Biochemist: The target is a C2 domain-containing protein from Mucorales fungi, possibly just one domain of it, and the binder is a nanobody.

Target: MFSSHNNPEGILHVTIVEARKLKGEDLIGKNDPYVEFWIDSKYKQRTKELSNTNNPVFNQTFTFPLSQGSSDHKIHFTVLDKDLVGSDKIGEVTVDFADIIQQNRPVDEWYKITGKTGLRSHGELRLAISFVHQQPY

Starting design: DVQLVESGGGLVQPGGSLRLSCAASESIAKMGFMAWYRQGPGEQRELVAVIWRSGRTFYADSVKGRFTISRDNAKNMVYLLMSNLRPEDTAVYYCNRVQAEPWGQGTQVTVSS

Predicted structure:
């Protein structure tokens, strides 16, 4: 029986391209959005925040080295609105990258940003994700 | 919990060279990878180079051909040999065995005329 979660050595490339139609809980005004993301929640990274927009363009690329035999296959994104006293969560996206690795198939897709209940649209996040294997000949 | 201490940074002219060192408090031989990251002024930390347990390496496009990562398992050391340095290479450089906390204090590299 083959394991579906044993990663090869390589680099996961994640570009947080843009978001659109962002809607926080109060629905009023424009957000100061940024994206926090992680494979392991102890080790979060984030984009720069952009000011006064519900359609931010981030175009930031991040990299995650993977060890041979790693079972990691999900990357989590939280879209937040920065304000004067902290940040409010707009919503989340989770992407399973196992097939990107196994089939060597990059993606560039819009993902629905969901809240806790999943009942209301909070906008969409465009992510480009690819994997570079480190088992070349 | 592994302690990692970066050293070897400094002020260097464009075109110059430096070798950074990363001393580990425990054996690095079994770690899946060791990597160098850097953070420039006002920027997020970015991956620069990786060396896997297998010995394979990876370099960011911005440093490929100019930087060489290596390790000495017997001394528990990881190195970054930087050559043909450019002002854009100015950053605090960090080594790590994971993509995460804890980060060391790093070592400052400044490339300036």
């Amino acid at each position: 029986m083959f394991s579906s979660h044993n990663n090869p050595e390589g680099i996961l490339h994640v570009t947080i391209v843009e978001a659109r139609k962002l809607k926080g809980e109060d629905l009023i005004g424009k957000n100061d959005p940024y994206v926090e993301f992680w494979i392991d929640s102890k080790y979060k990274q984030r984009t720069k925040e952009l000011s006064n927009t519900n359609n931010p363009v981030f175009n930031q690329t991040f990299t995650f080295p993977l060890s041979q035999g790693s079972s990691d296959h999900k990357i989590h994104f939280t879209v937040l609105d920065k304000d004067l006293v902290g940040s409010d969560k707009i919503g989340e996206v989770t992407v399973d990258f196992a097939d990107i690795i196994q089939q060597n198939r990059p993606v560039d897709e819009w993902y629905k940003i969901t809240g806790k209940t999943g009942l209301r649209s909070h906008g969409e996040l465009r992510l480009a994700i690819s994997f570079v294997h480190q088992q070349p000949y | 919990d592994v302690q990692l201490v970066e050293s070897g940074g400094g002020l260097v002219q464009p075109g110059g060279s430096l070798r950074l060192s990363c001393a580990a408090s425990e054996s690095i031989a079994k770690m899946g990878f060791m990597a160098w990251y850097r953070q420039g002024p006002g920027e997020q930390r970015e991956l620069v180079a990786v060396i896997w347990r297998s010995g394979r390496t990876f370099y960011a496009d911005s440093v490929k051909g100019r930087f060489t990562i290596s390790r000495d398992n017997a001394k528990n050391m990881v190195y970054l040999l930087m050559s043909n340095l450019r002002p854009e290479d100015t950053a605090v450089y960090y080594c790590n065995r994971v993509q995460a906390e804890p980060w060391g204090q790093g070592t400052q590299v400044t490339v300036s005329s």

Where is the site?

Structural biologist: It spans target strand residues, including Gly10, Ile11 and Pro65, and loops bearing Glu9, Asp40 to Arg46, Ser67 and Gln134. Numbering is sequential along each chain, without an antibody scheme. Structures and binding outcomes alike are computed, not measured.

Biochemist: Each round mutates the best binder so far, the working design. Do Arg56Ser and Ala100Leu improve binding?

Structural biologist: No, a predicted regression. Arg56 in CDR2 has a salt bridge to target Glu9 and rests against Gln134, while Ala100 in CDR3 has no steady partner. Serine cannot keep that bridge, but the variant has no reliable pose, so the cause is uncertain.

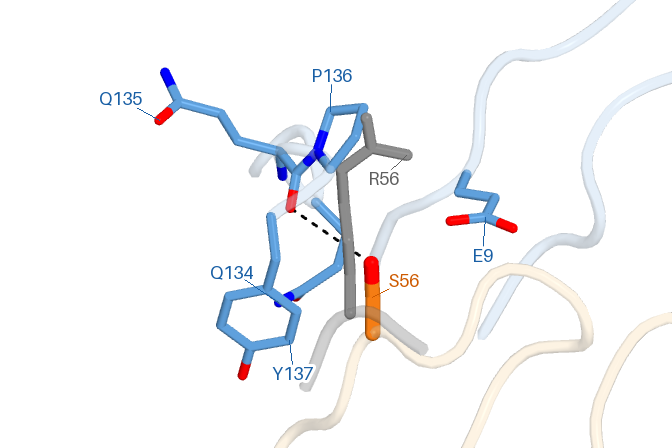
Arg56Ser near target Glu9 and Gln134, with the old side chain gray, the new orange and target residues blue. Here and below, any dashes link polar atoms that lie close in one sampled model; the text goes by what most predictions agree on, which may be fewer bonds.

Biochemist: How does Phe33Leu with Trp52Phe and Ala100Leu rank?

Structural biologist: Far below the working design in predicted binding. Phe33 in CDR1 lies on target Pro65. Trp52 in CDR2 covers target Glu9, Gly10, Ile11 and Gln134 and hydrogen-bonds to the Leu66 backbone, which phenylalanine cannot do. No dependable pose emerges to single out a mutation.

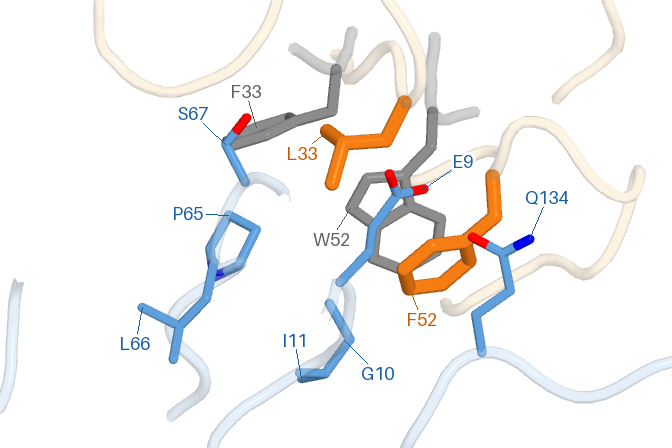
Trp52Phe and Phe33Leu beside target Ile11 and Pro65.

Biochemist: Do Val50Tyr, Ser54Lys and Thr57Asn give tighter binding?

Structural biologist: No, much weaker in the model. Within CDR2, Val50 meets target Pro65, Ser54 hydrogen-bonds to Glu9 and Thr57 grazes Gln134. Tyrosine may crowd the proline, though the variant cannot be placed confidently.

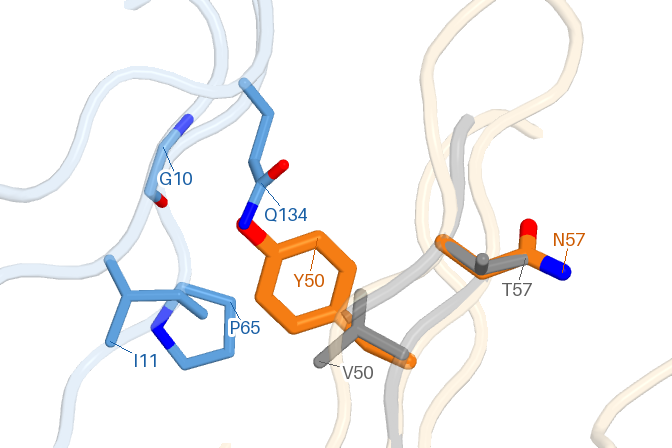
Val50Tyr and Thr57Asn, overlaid on the earlier pose, near target Pro65 and Gln134.

Biochemist: Does binding drop with Phe33Tyr, Trp52Val and Ala100Glu?

Structural biologist: Yes, it is predicted to drop sharply, with no trustworthy pose. Valine probably cannot cover the target surface around Gly10 as tryptophan does, but the added hydroxyl and negative charge could also contribute.

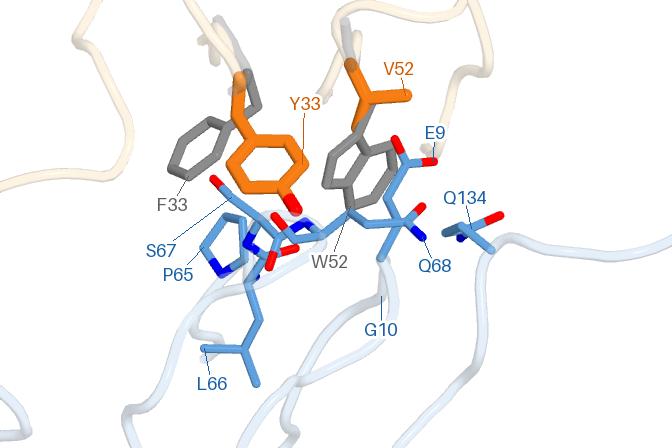
Trp52Val and Phe33Tyr, overlaid on the earlier pose, near target Gly10 and Pro65.

Biochemist: Do Phe33Leu, Trp52Phe and Glu101Gly hurt?

Structural biologist: No, they are predicted to help, and this becomes the working design. Leu33 touches target Leu66 and Ser67 as well as Pro65. Phe52 keeps tryptophan's packing without its hydrogen bond, and the binder's Arg56 loses its salt bridge. In CDR3, Glu101 skims target Tyr43, whereas Gly101 skims Lys42. Round 2 shares the first two mutations, so the difference lies in gaining Gly101, keeping Ala100, or both.

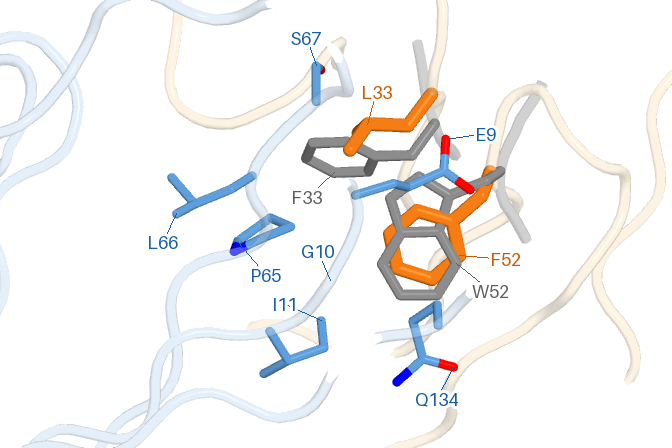
Trp52Phe and Phe33Leu among target Ile11, Pro65, Leu66 and Ser67.

Biochemist: Is binding gained or reduced with Phe52Asn and Arg56Tyr?

Structural biologist: Greatly reduced, by prediction, and the pose is unresolved. Small, polar asparagine seems a poor substitute for a ring against target Gly10 and Ile11, although Arg56, which leans on target Gln134, changes too.

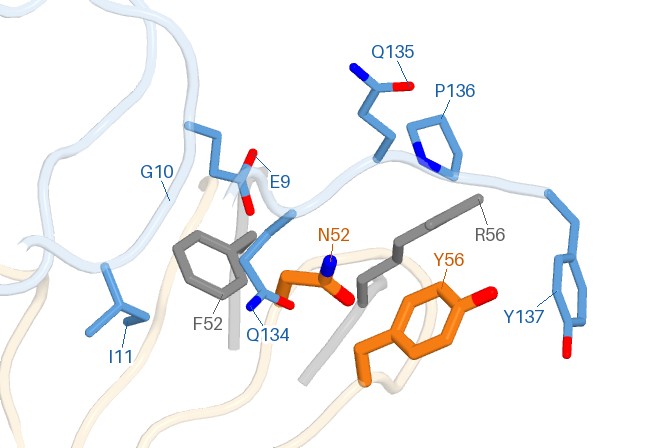
Phe52Asn and Arg56Tyr near target Ile11 and Gln134.

Biochemist: Is Phe52Asn with Ser54Ile an improvement?

Structural biologist: No, a large predicted regression, again without a credible pose. Isoleucine cannot make serine's hydrogen bond to target Glu9. Asn52 recurs, which casts suspicion on it without isolating it.

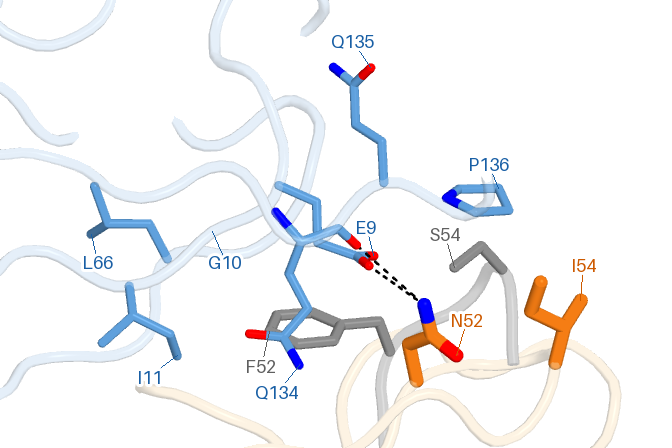
Phe52Asn and Ser54Ile near target Glu9 and Ile11.

Biochemist: Where does Leu33Met with Val98Tyr rank?

Structural biologist: Far lower in the predictions. Leu33 sits along target Pro65 to Ser67, and Val98 in CDR3 brushes the same stretch. Longer side chains might crowd it, but no convincing pose shows this.

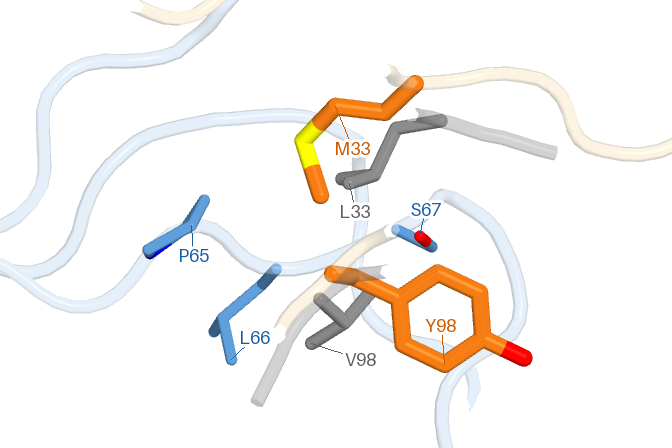
Leu33Met and Val98Tyr beside target Pro65, Leu66 and Ser67.

Biochemist: Does the Arg56Ser, Val98Asp variant bind more tightly?

Structural biologist: Yes, much more tightly in the model, and both are carried forward. Asp98 turns a glancing contact into a hydrogen bond with target Ser67, whose hydroxyl suits a carboxylate. Ser56 only grazes target Gln134, while Leu33 gains packing and a backbone hydrogen bond with Glu9. Unlike in round 1, Arg56 has no salt bridge to lose, perhaps making it easier to replace.

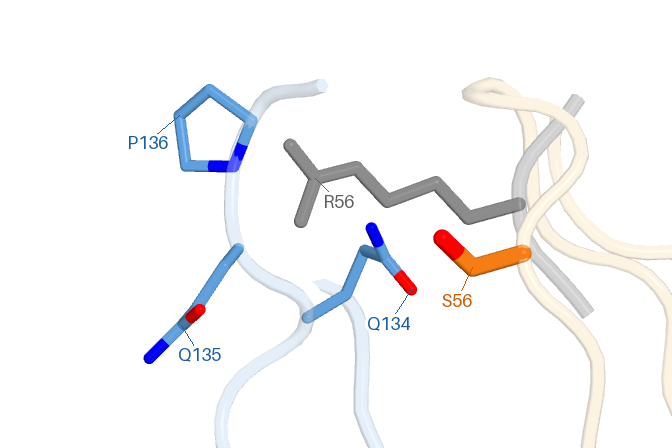
Arg56Ser beside target Gln134, Gln135 and Pro136.

Biochemist: Do Gly32Lys and Gln99Ala make binding drop?

Structural biologist: Yes, steeply, the model says. Gln99 in CDR3 lies against target Tyr43 and hydrogen-bonds to the Pro65 backbone; alanine does neither. In CDR1, Gly32 barely meets target Glu9, while Lys32 reaches Ser67 and the Gln68 backbone. Leu33 also leaves target Glu9, and the new contacts apparently fail to compensate.

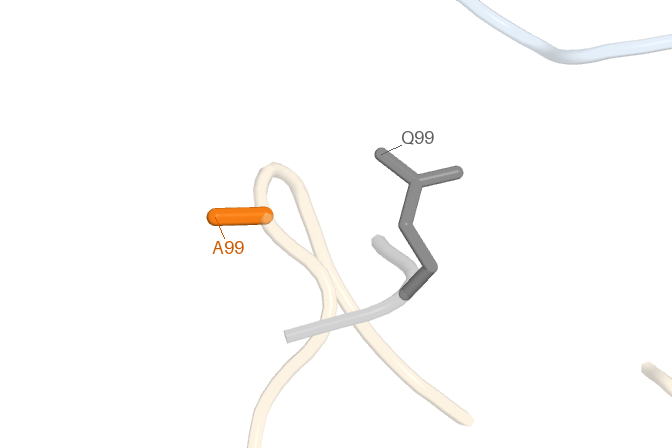
Gln99Ala, with the old binder overlaid on the new pose and no target residue close enough to draw.

Biochemist: Does Gln99Ala with Ala100Leu hurt?

Structural biologist: Yes, predicted binding suffers badly. Ala99 exchanges glutamine's contacts for target Phe64. Leu100 touches target Asp40 but lacks Ala100's backbone hydrogen bond to Lys42. The binder's framework residues Tyr37, Arg45 and Leu47 all lose contact with target Tyr43, which may explain the fall.

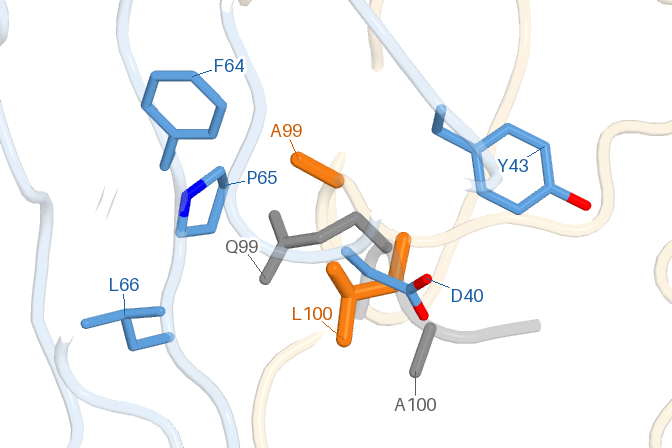
Gln99Ala and Ala100Leu near target Asp40, Tyr43 and Phe64.

Biochemist: Gained or reduced with Ser54Val and Ser56Leu?

Structural biologist: Predicted binding is greatly reduced. Both serines skim the target's tail around Gln134. Val54 now meets target Pro136, and Leu56 still hardly touches Gln134. These contacts don't explain the loss, though this edge may prefer small polar groups.

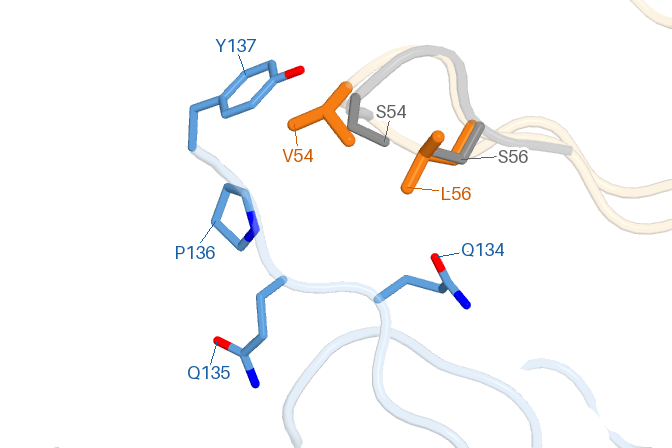
Ser54Val and Ser56Leu beside target Gln134 and Pro136.

Biochemist: Do Leu33Arg and Gln99Leu improve things?

Structural biologist: No, a severe computed regression, with no settled pose. Arginine puts a charge where leucine covers target Pro65, and Leu99 cannot make glutamine's side-chain hydrogen bonds. Either could matter.

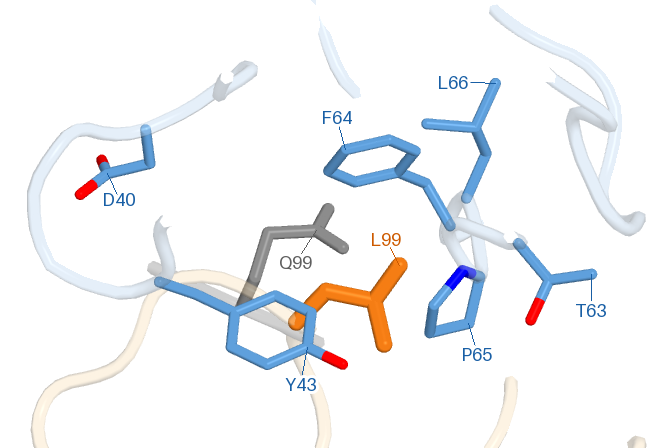
Gln99Leu, overlaid on the earlier pose, near target Tyr43 and Pro65.

Biochemist: How should Gln99Leu with Ala100Leu be ranked?

Structural biologist: Far above the working design in predicted binding, so it takes over. Leu100 gives up the backbone hydrogen bond but nestles against target Asp40, Lys42 and Tyr43, where a ring and lysine's carbon chain suit it. Binder Leu33 trades target Glu9 for Leu66, Val50 regains Pro65, and Ser54 bonds to Glu9 again. Only position 99 differs from round 11, so leucine beats alanine there. Having no steady target contact, it may act by shaping CDR3.

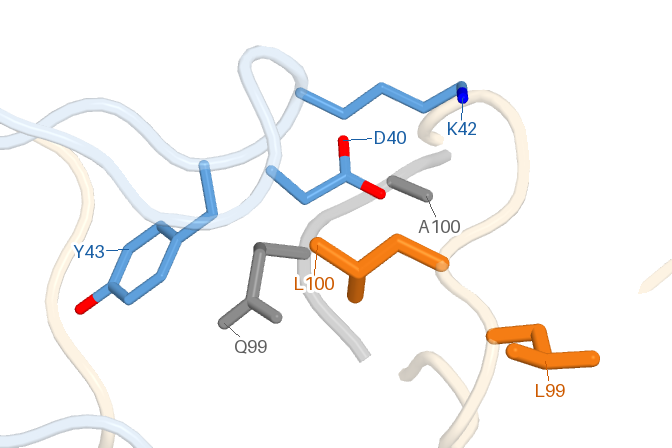
Gln99Leu and Ala100Leu near target Asp40, Lys42 and Tyr43, with the old binder overlaid on the new pose.

Biochemist: Do Phe52Trp, Thr57Pro and Asp98Asn tighten binding?

Structural biologist: No, it is expected to be far weaker. Trp52 restores the hydrogen bond to target Leu66, and Pro57 keeps threonine's backbone bond to Gln134. Asp98, by now only brushing target Ser67, gives way to an asparagine skimming Phe64 and Pro65. The pose shifts, parting binder Tyr37 from target Tyr43 and binder Gln44 from Arg46, which may outweigh the new bonds.

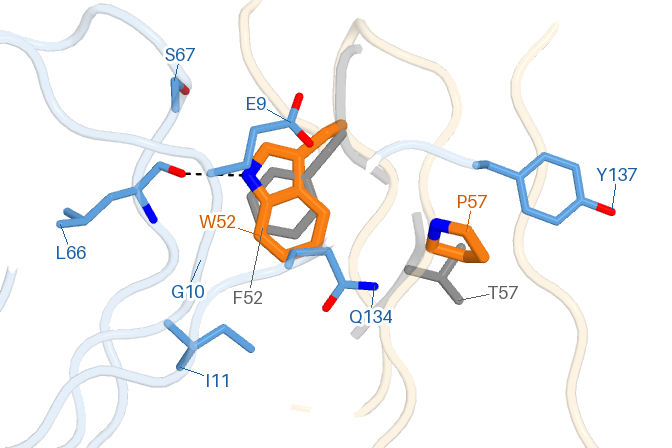
Phe52Trp and Thr57Pro near target Ile11, Leu66 and Gln134.

Biochemist: Does binding drop with Phe52Leu and Gly101Tyr?

Structural biologist: Yes, heavily in the prediction, leaving no reliable pose. Leucine lacks the flat face that covers target Gly10, and tyrosine adds bulk near target Lys42 while restricting the CDR3 backbone. Their effects cannot be separated.

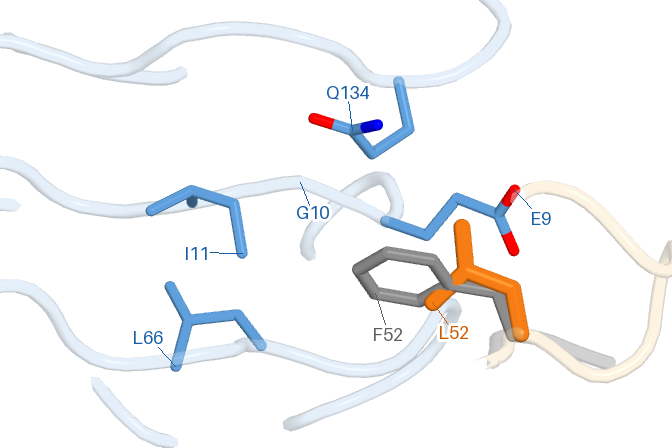
Phe52Leu, overlaid on the earlier pose, near target Gly10 and Ile11.

Biochemist: Which design is best overall?

Structural biologist: That of round 14, carrying Phe33Leu, Trp52Phe, Arg56Ser, Val98Asp, Gln99Leu, Ala100Leu and Glu101Gly. Its modelled interface is confident, and its predicted binding far exceeds the starting design's.

Final design: DVQLVESGGGLVQPGGSLRLSCAASESIAKMGLMAWYRQGPGEQRELVAVIFRSGSTFYADSVKGRFTISRDNAKNMVYLLMSNLRPEDTAVYYCNRDLLGPWGQGTQVTVSS

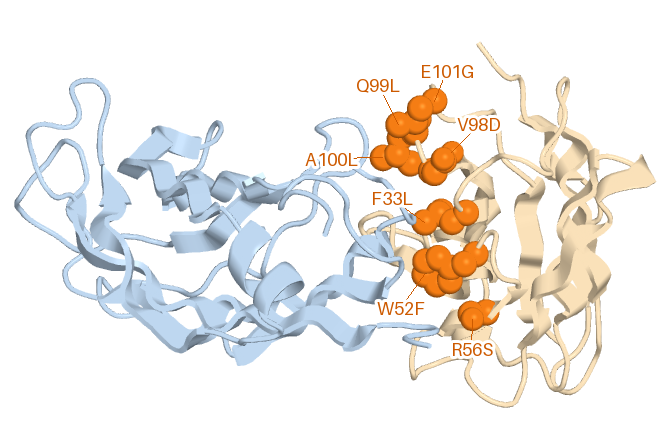
The final complex, with the target pale blue, the binder pale orange and side chains differing from the start as orange spheres.

Biochemist: What does this target want from a binder?

Structural biologist: The predictions favor an aromatic ring at binder position 52 over target Gly10 and Ile11, with Phe58 also on Ile11, and moderate hydrophobic side chains, Leu33, Leu47 and Val50, around target Pro65. Target Tyr43 is best surrounded by the binder's Tyr37, Arg45, Trp103 and Leu100, the last paired with Leu99. Polar links complete the interface: binder Ser54 to target Glu9, Thr57 to Gln134 and Gln44 to Arg46. Ser56, Asp98 and Gly101 belong to favored combinations, despite slight final contact.

The predictions disfavor variants with a nonaromatic residue at binder position 52, alanine at 99, arginine at 33, a hydrophobic residue at 54, or tyrosine at 50, 98 or 101. Every round combines mutations, so these warnings depend on context.